How do you grip a helical surface where greasy side chains lie among charged ones? Leucines and isoleucines invite burial, but their neighbors are glutamates, lysines and arginines, which need either water or a polar partner. That is the problem posed by this site on the flagellar protein FliT from Psychrosphaera.

Here is the target: MATFLATIKSDFDTALKSKDVEQLESVLNRFDESCKTEIESEADILKKEVLIKQCITLHKQIEADLLKARHEIREQIHSAKTNGKKINKYLNV

And here is our starting design, an 81-residue minibinder: MAKKKKKKKAKKLSPEERAKYLEALVSEFSWSRYWTHKLAVLRKLLAGSDDEEEIEEIEEEMDEAFEESEEKYEEWDEILD

In silico complex, binder last:
């Protein structure tokens, strides 16, 4: 995986773990711009195709991670609503 | 069951023409509008909204954006492979 893509993935994982939507949006915009710039600057046709493939693969992975995060956060919210009504019981632990 | 040889002839393009086509597709696909829709649900959930109807409406918009992405990925996978 190209170096700039590894940096983007690391920054994305950090932003997602911290639940920082502003940072997520910033990283994803940088991802789009970096992919465009790096692909356009690659003169070797075979390397350009490999780079395009790597960009698409990371794009797919990021989308899957966002869907998973949505599901996990909704599950936590549903659990908190149930536990929120029981939390006074748990606090007497 | 035997796999049908589906020779959908995307191979009529030269390597240079294929790379230019894919570059244009990646550029057009990578527009920030999709990320805004996909993040809108996370924004609402993390802000602590309890409005189930609003969250479901935004989730549907997010799912539509993902569906468009999936269709593009399938098209690109056939061209690249």
């Amino acid at each position: 995986m190209a170096t700039f893509l590894a940096t983007i993935k690391s920054d994305f994982d950090t932003a997602l773990k911290s639940k920082d939507v502003e940072q997520l949006e910033s990283v994803l915009n940088r991802f789009d711009e970096s992919c465009k710039t790096e692909i356009e600057s690659e003169a070797d046709i075979l390397k350009k195709e490999v780079l395009i493939k790597q960009c698409i693969t990371l794009h797919k992975q990021i989308e899957a991670d966002l869907l998973k995060a949505r599901h996990e956060i909704r599950e936590q919210i549903h659990s908190a609503k149930t536990n929120g009504k029981k939390i006074n019981k748990y606090l007497n632990v | 069951m035997a796999k049908k040889k589906k020779k959908k002839k995307a191979k009529k393009l030269s390597p240079e023409e294929r790379a230019k086509y894919l570059e244009a597709l990646v550029s057009e696909f990578s527009w920030s509008r999709y990320w805004t829709h996909k993040l809108a649900v996370l924004r609402k959930l993390l802000a602590g909204s309890d409005d189930e109807e609003e969250i479901e409406e935004i989730e549907e918009e997010m799912d539509e954006a993902f569906e468009e992405s999936e269709e593009k990925y399938e098209e690109w996978d056939e061209i690249l492979d």

Every structure and every verdict on binding is computed rather than measured. The binder meets the target with three helices, the second setting W35 against the target's L28, F31, I62 and L66. Mutations are always in the binder, and each candidate is made from the running best and compared with it.

## Candidate 1

We begin with R18H, R43E and Y73K, which together are predicted to hurt binding badly. In the starting design, R18 on helix 1 pairs with the target's E49, R43 on helix 2 pairs with its E22 and E25, and Y73 on helix 3 hydrogen-bonds to its H59 and E63. Glutamate at 43 would face like charges, a plausible problem, but the candidate has no reliable pose and we cannot divide the blame.

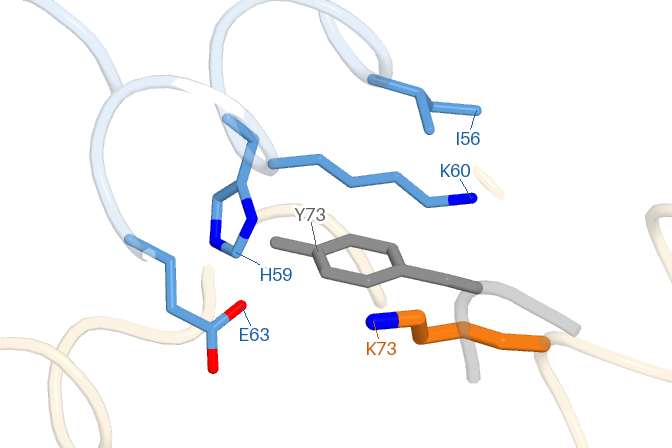
Y73K is shown with the target's I56, H59, K60 and E63, with the old side chain in gray, the new one in orange and target residues in blue. Dashes in these pictures mark polar contacts in a single prediction; the text goes by what most predictions agree on, which may be fewer bonds.

## Candidate 2

The A19I variant is predicted to bind about as well. Alanine on helix 1 rests against the target's I45, and the larger isoleucine reaches K48 and E49 too. More contact, you see, need not mean a better prediction. We keep the starting design.

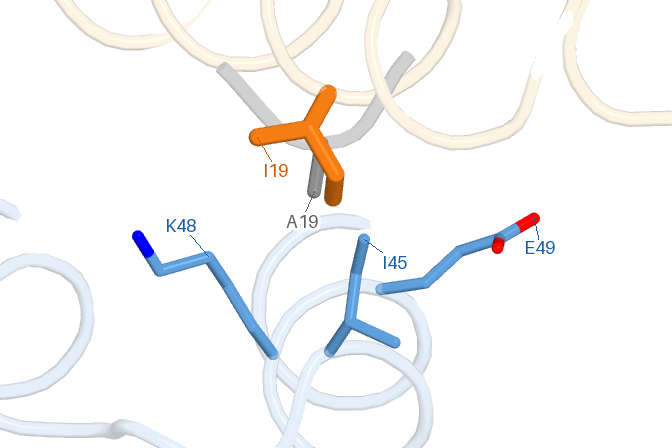
A19I is shown beside the target's I45, K48 and E49.

## Candidate 3

With D50Q, E52Q and Y73K, the modeled complex seems more loosely bound. D50, in a loop, only grazes the target's K81, but E52 on helix 3 has a salt bridge to the target's R74 that neutral glutamine cannot keep. No dependable pose emerges. Lysine at 73 is common to both setbacks so far, which makes it a suspect, though it never appears alone.

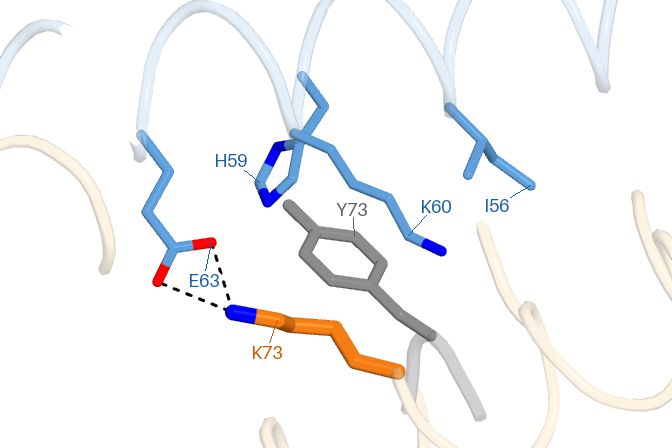
Y73K is shown among the target's I56, H59, K60 and E63.

## Candidate 4

Next come S32R, D63Y and D77Q, which are predicted to hurt binding. S32 on helix 2 just brushes the target's N29 and D32. On helix 3, D63 and D77 pair with the target's R70 and K60, so the candidate gives up acids that face positive charges. That may be the cost, although the pose is too uncertain to tell.

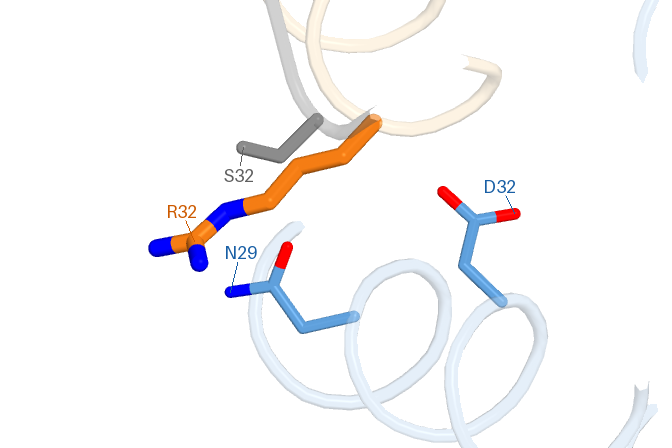
S32R is shown near the target's N29 and D32.

## Candidate 5

The variant with P15I, R18A and K38Q is expected to bind worse. P15 on helix 1 has only a glancing contact with the target's I45. The other mutations remove the charges that pair R18 with the target's E49 and K38, on helix 2, with its E63. Again the model settles on no trustworthy pose, and no single cause stands out.

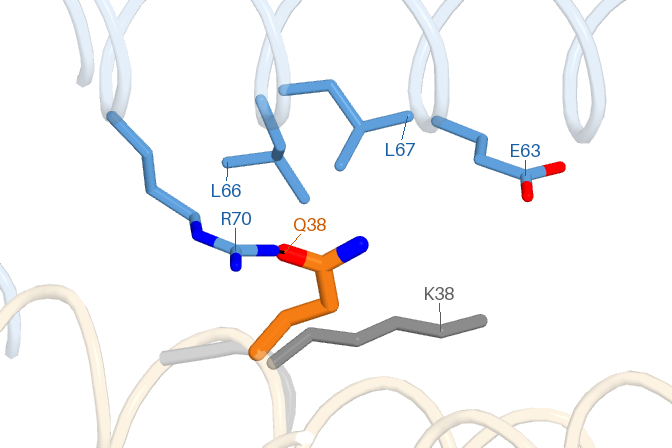
K38Q is shown with the target's E63, L66, L67 and R70.

## Candidate 6

With F29S, the predicted complex seems just as tightly bound. F29, in the loop after helix 1, lies against the target's H59, whereas serine makes no lasting contact. Apparently this ring contributes little. The starting design remains the running best.

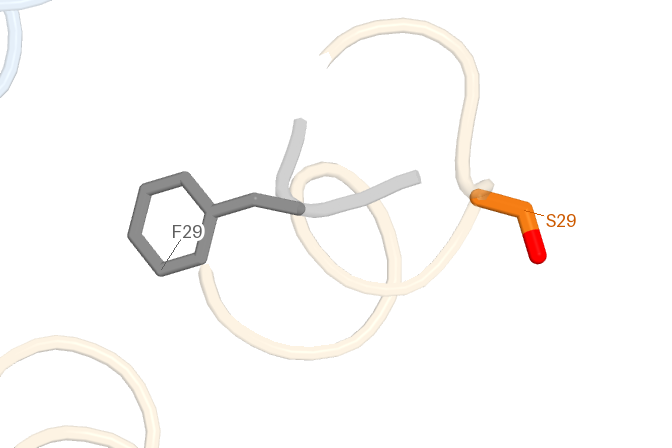
F29S is shown with the old binder laid onto the new pose, and no target residue is near enough to be drawn.

## Candidate 7

Now take V26L, L39E and L42Y, which are predicted to hurt binding. V26 on helix 1 hardly reaches the target's I39 and I52. On helix 2, L39 sits against the target's L24 and E25, and L42 against its A69 and R70. A new acid beside a leucine and a glutamate looks unfavorable, and tyrosine may crowd position 42, but without a credible pose these remain guesses.

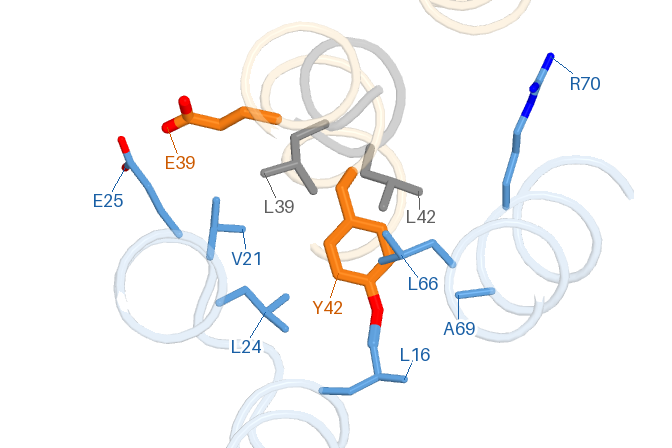
L42Y and L39E are shown with the target's L16, V21, L24, E25, L66, A69 and R70.

## Candidate 8

The L80M variant is predicted to bind worse. At the end of helix 3, leucine and methionine both lean on the target's K53. Elsewhere, the binder's A19 loses its packing on the target's I45, while the binder's E52 gains a salt bridge to K81. These shifts do not clearly explain the decline. Leucine stays.

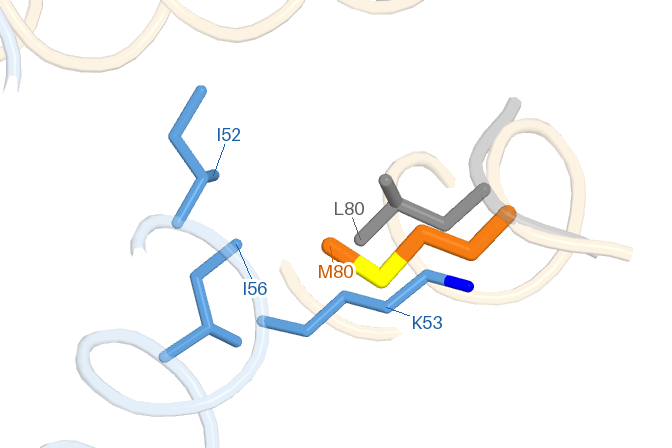
L80M is shown beside the target's I52, K53 and I56.

## Candidate 9

With E23V, the modeled complex seems just as tightly bound. E23 on helix 1 has mixed surroundings: it touches the target's I39 and pairs with K48, but also sits close to the like charge of E40. Valine simply rests on K48. Losing an attraction and a repulsion together may amount to an even trade, and we keep the glutamate.

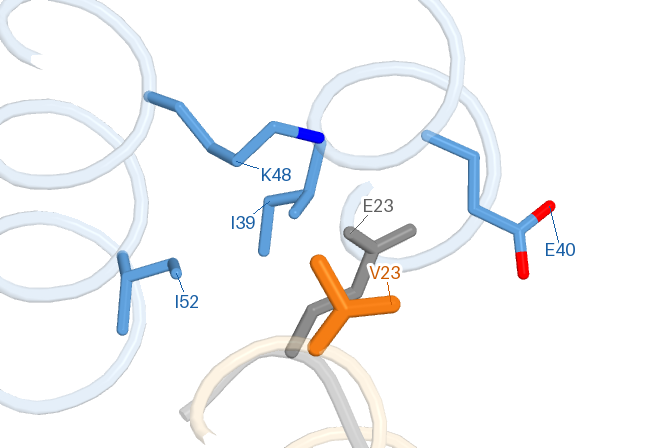
E23V is shown with the target's I39, E40, K48 and I52.

## Candidate 10

Here we have V26Y, Y73L and W76M, which are predicted to help binding. Where valine scarcely made contact, Y26 extends from helix 1 onto the target's C35, I39 and C55. On helix 3, L73 gives up tyrosine's hydrogen bonds but still covers the target's I56, H59 and K60, and M76 takes over tryptophan's contact with I56.

Better nonpolar fit is a reasonable reading, though we cannot credit any one mutation. All three go forward in the new running best.

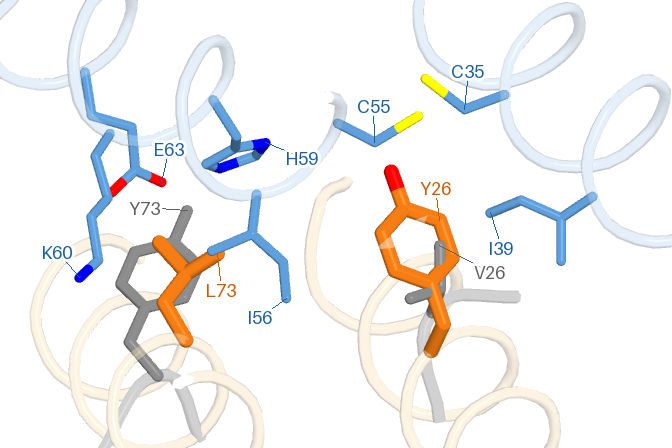
Y73L and V26Y are shown with the target's C35, I39, C55, I56, H59, K60 and E63.

## Candidate 11

The variant with A19I, W31F and E70Q is expected to bind about as well. Isoleucine again fills out the contact with the target's I45, K48 and E49. Neither ring at 31, on helix 2, touches the target consistently here. Glutamine at 70, on helix 3, removes a like charge near the target's E63, with no evident net benefit. None is kept.

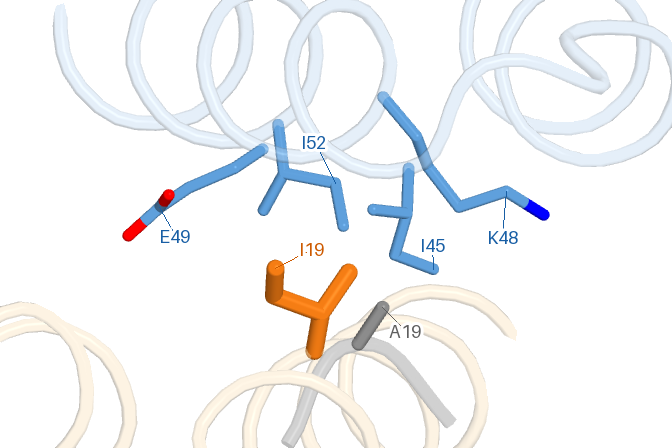
A19I is shown with the target's I45, K48, E49 and I52.

## Candidate 12

With L22R, L46E and E59K, the predicted complex seems more loosely bound. R22 on helix 1 lies against the target's I52, which leucine only skimmed. But E46 on helix 2 loses leucine's hold on the target's K19 and I73, and the charge reversal at 59, on helix 3, ends a salt bridge with its R74. The binder also adopts a different pose, suggesting that these contacts may help position it.

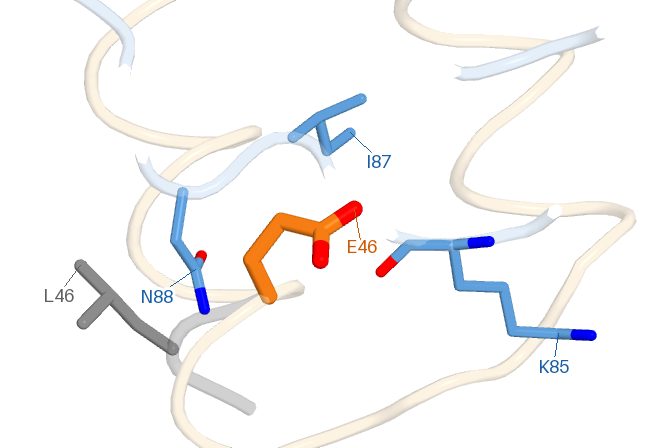
L46E is shown with the old binder laid onto the new pose, alongside the target's K85, I87 and N88.

## Candidate 13

We turn to A19N, F66K and S69N, which are predicted to hurt binding. N19 adds a hydrogen bond to the backbone of the target's I45. On helix 3, N69 loses serine's faint touch on the target's E63, and K66 trades phenylalanine's packing on E63, L66 and L67 for a salt bridge with E63. The new polar bonds may not repay the lost cover over those leucines, particularly as the binder's D63 also loses its pairing with the target's R70.

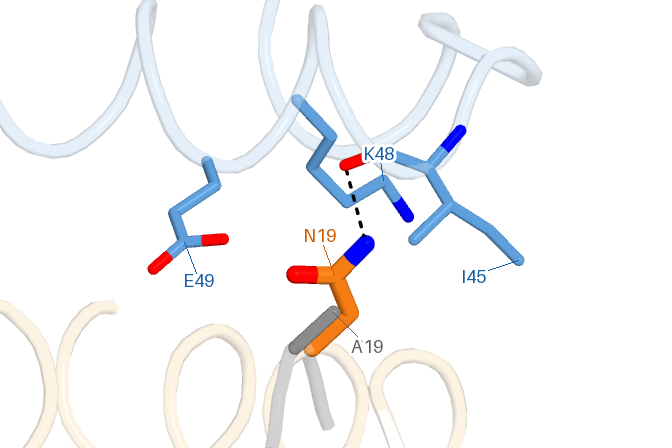
A19N is shown beside the target's I45, K48 and E49.

## Candidate 14

The variant with A19I, Y34F and W35Y is predicted to bind far better. I19 makes its familiar contacts, and position 34 on helix 2 has no stable contact before or after. Y35 keeps tryptophan's packing on the target's L28, F31, H59, I62 and L66, while exchanging a hydrogen bond to the L28 backbone for one to H59. The binder's backbone also gains hydrogen bonds to the target's K36 and D32.

Since A19I alone made no clear difference earlier, the aromatic changes are the likelier cause, perhaps by letting helix 2 seat better. We cannot separate them, and all three mutations enter the running best.

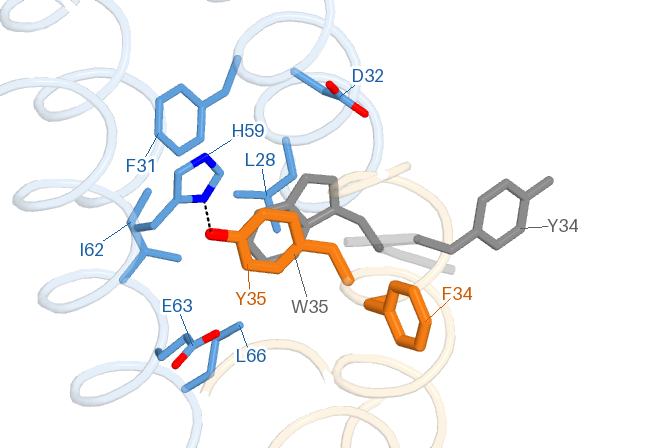
W35Y and Y34F are shown with the target's L28, F31, D32, H59, I62, E63 and L66.

## Candidate 15

With K38M, the modeled complex seems more tightly bound. Lysine on helix 2 forms a salt bridge with the target's E63; methionine instead settles against its L66, L67 and R70. The binder's F34 now reaches the target's E63 and L67, although the recently gained backbone hydrogen bonds disappear.

This mutation comes alone, so it earns the credit and joins the running best. Glutamine here was part of a poorer candidate, consistent with a preference for nonpolar character over mere loss of charge.

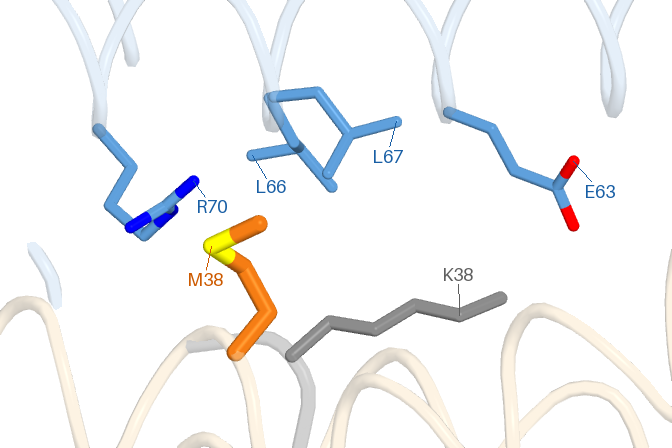
K38M is shown with the target's E63, L66, L67 and R70.

## Candidate 16

Consider K20E, E23A and F29S, which are predicted neither to help nor to hurt binding. On helix 1, E20 packs against the target's I45 and pairs with K48, just as A23 gives up its own pairing with that lysine. One acid may be standing in for the other. Position 29 only grazes the target's K36 either way. The running best is unchanged.

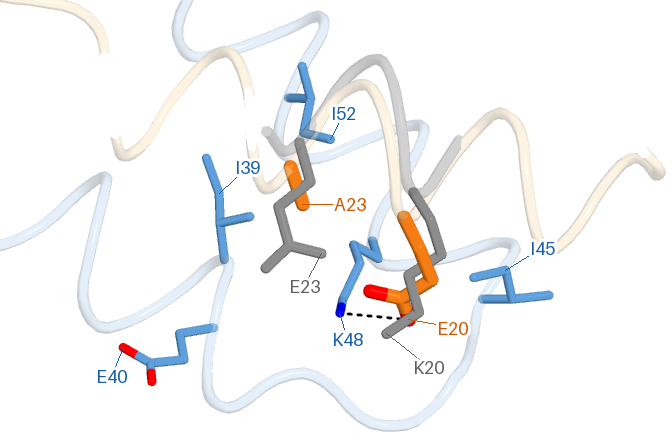
E23A and K20E are shown with the target's I39, E40, I45, K48 and I52.

## Candidate 17

The variant with K20E, S27L and I79A is expected to bind about as well. This time E20 merely brushes the target's I45, and position 79 on helix 3 has no persistent contact with either side chain. L27 on helix 1 adds packing against the target's K36 and E40, but such charged neighbors may offer a leucine little reward. We keep none of these.

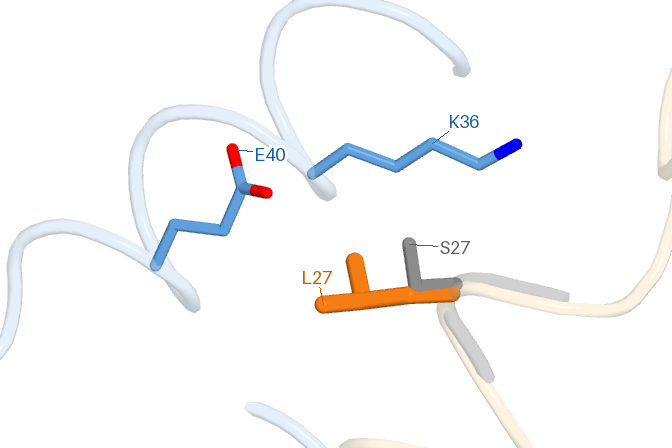
S27L is shown beside the target's K36 and E40.

## Candidate 18

With I19T, Y26H and E56P, the predicted complex seems just as tightly bound. T19 keeps isoleucine's contacts, and position 56 on helix 3 stays clear of the target. Y26 by now spans the target's C35, K36, I39, C55, I56 and H59, while histidine retains only I39. The binder's R18 regains a salt bridge with the target's E49, but the binder's E52 loses one with R74. The contacts do not explain why so much lost packing costs so little. The running best stands.

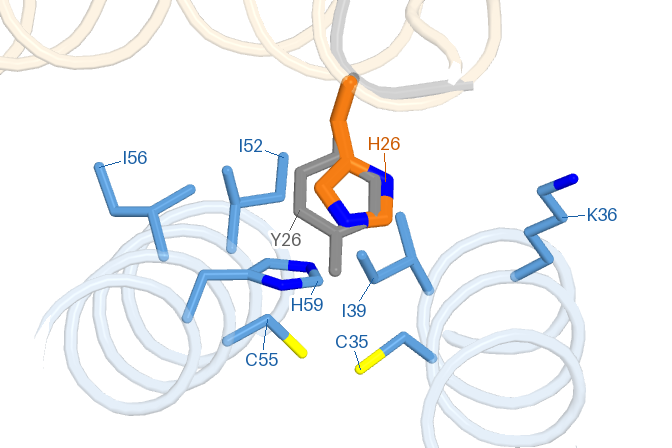
Y26H is shown with the target's C35, K36, I39, I52, C55, I56 and H59.

## What the target asks for

The overall best is candidate 15, carrying A19I, V26Y, Y34F, W35Y, K38M, Y73L and W76M. It has a confidently modeled interface and is predicted to bind far better than the starting design.

Here is its sequence: MAKKKKKKKAKKLSPEERIKYLEALYSEFSWSRFYTHMLAVLRKLLAGSDDEEEIEEIEEEMDEAFEESEEKLEEMDEILD

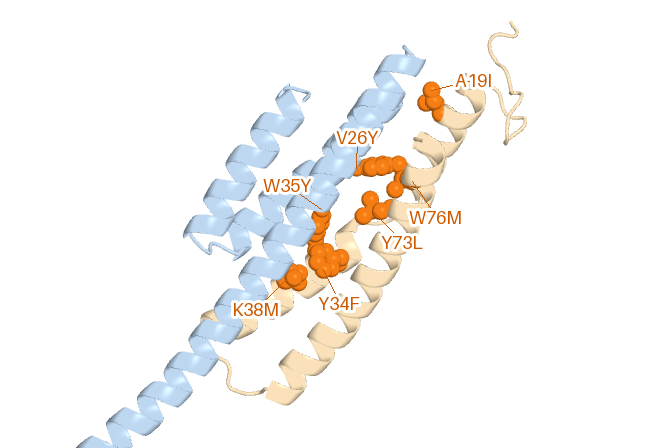
The whole final complex is shown with the target in pale blue, the binder in pale orange and the side chains that differ from the start as orange spheres.

The predictions favor a largely nonpolar face on helix 2. Tyrosine at 35 covers the target's L28, F31, I62 and L66 while hydrogen-bonding to H59, and leucines at 39, 42, 45 and 46 extend the contact. The clearest single lesson is methionine at 38, which, with phenylalanines at 34 and 66, covers the area around the target's L66 and L67. On helix 3, the favored design sets L73 and M76 against the target's I56, and leucine is preferred to methionine at 80.

Around that face, the favored design matches charges: R43 with the target's E22 and E25, E52 and E59 with its R74, and D77 with its K60. Positions 19, 23 and 29 look more forgiving, and even the broad contact of Y26 may not be essential.

The predictions discourage reversing those matched charges, or putting charge at 39, 46, 66 or 73, though that evidence comes from combined mutations. Above all, they favor covering the target's nonpolar patches, even where a salt bridge is available next door.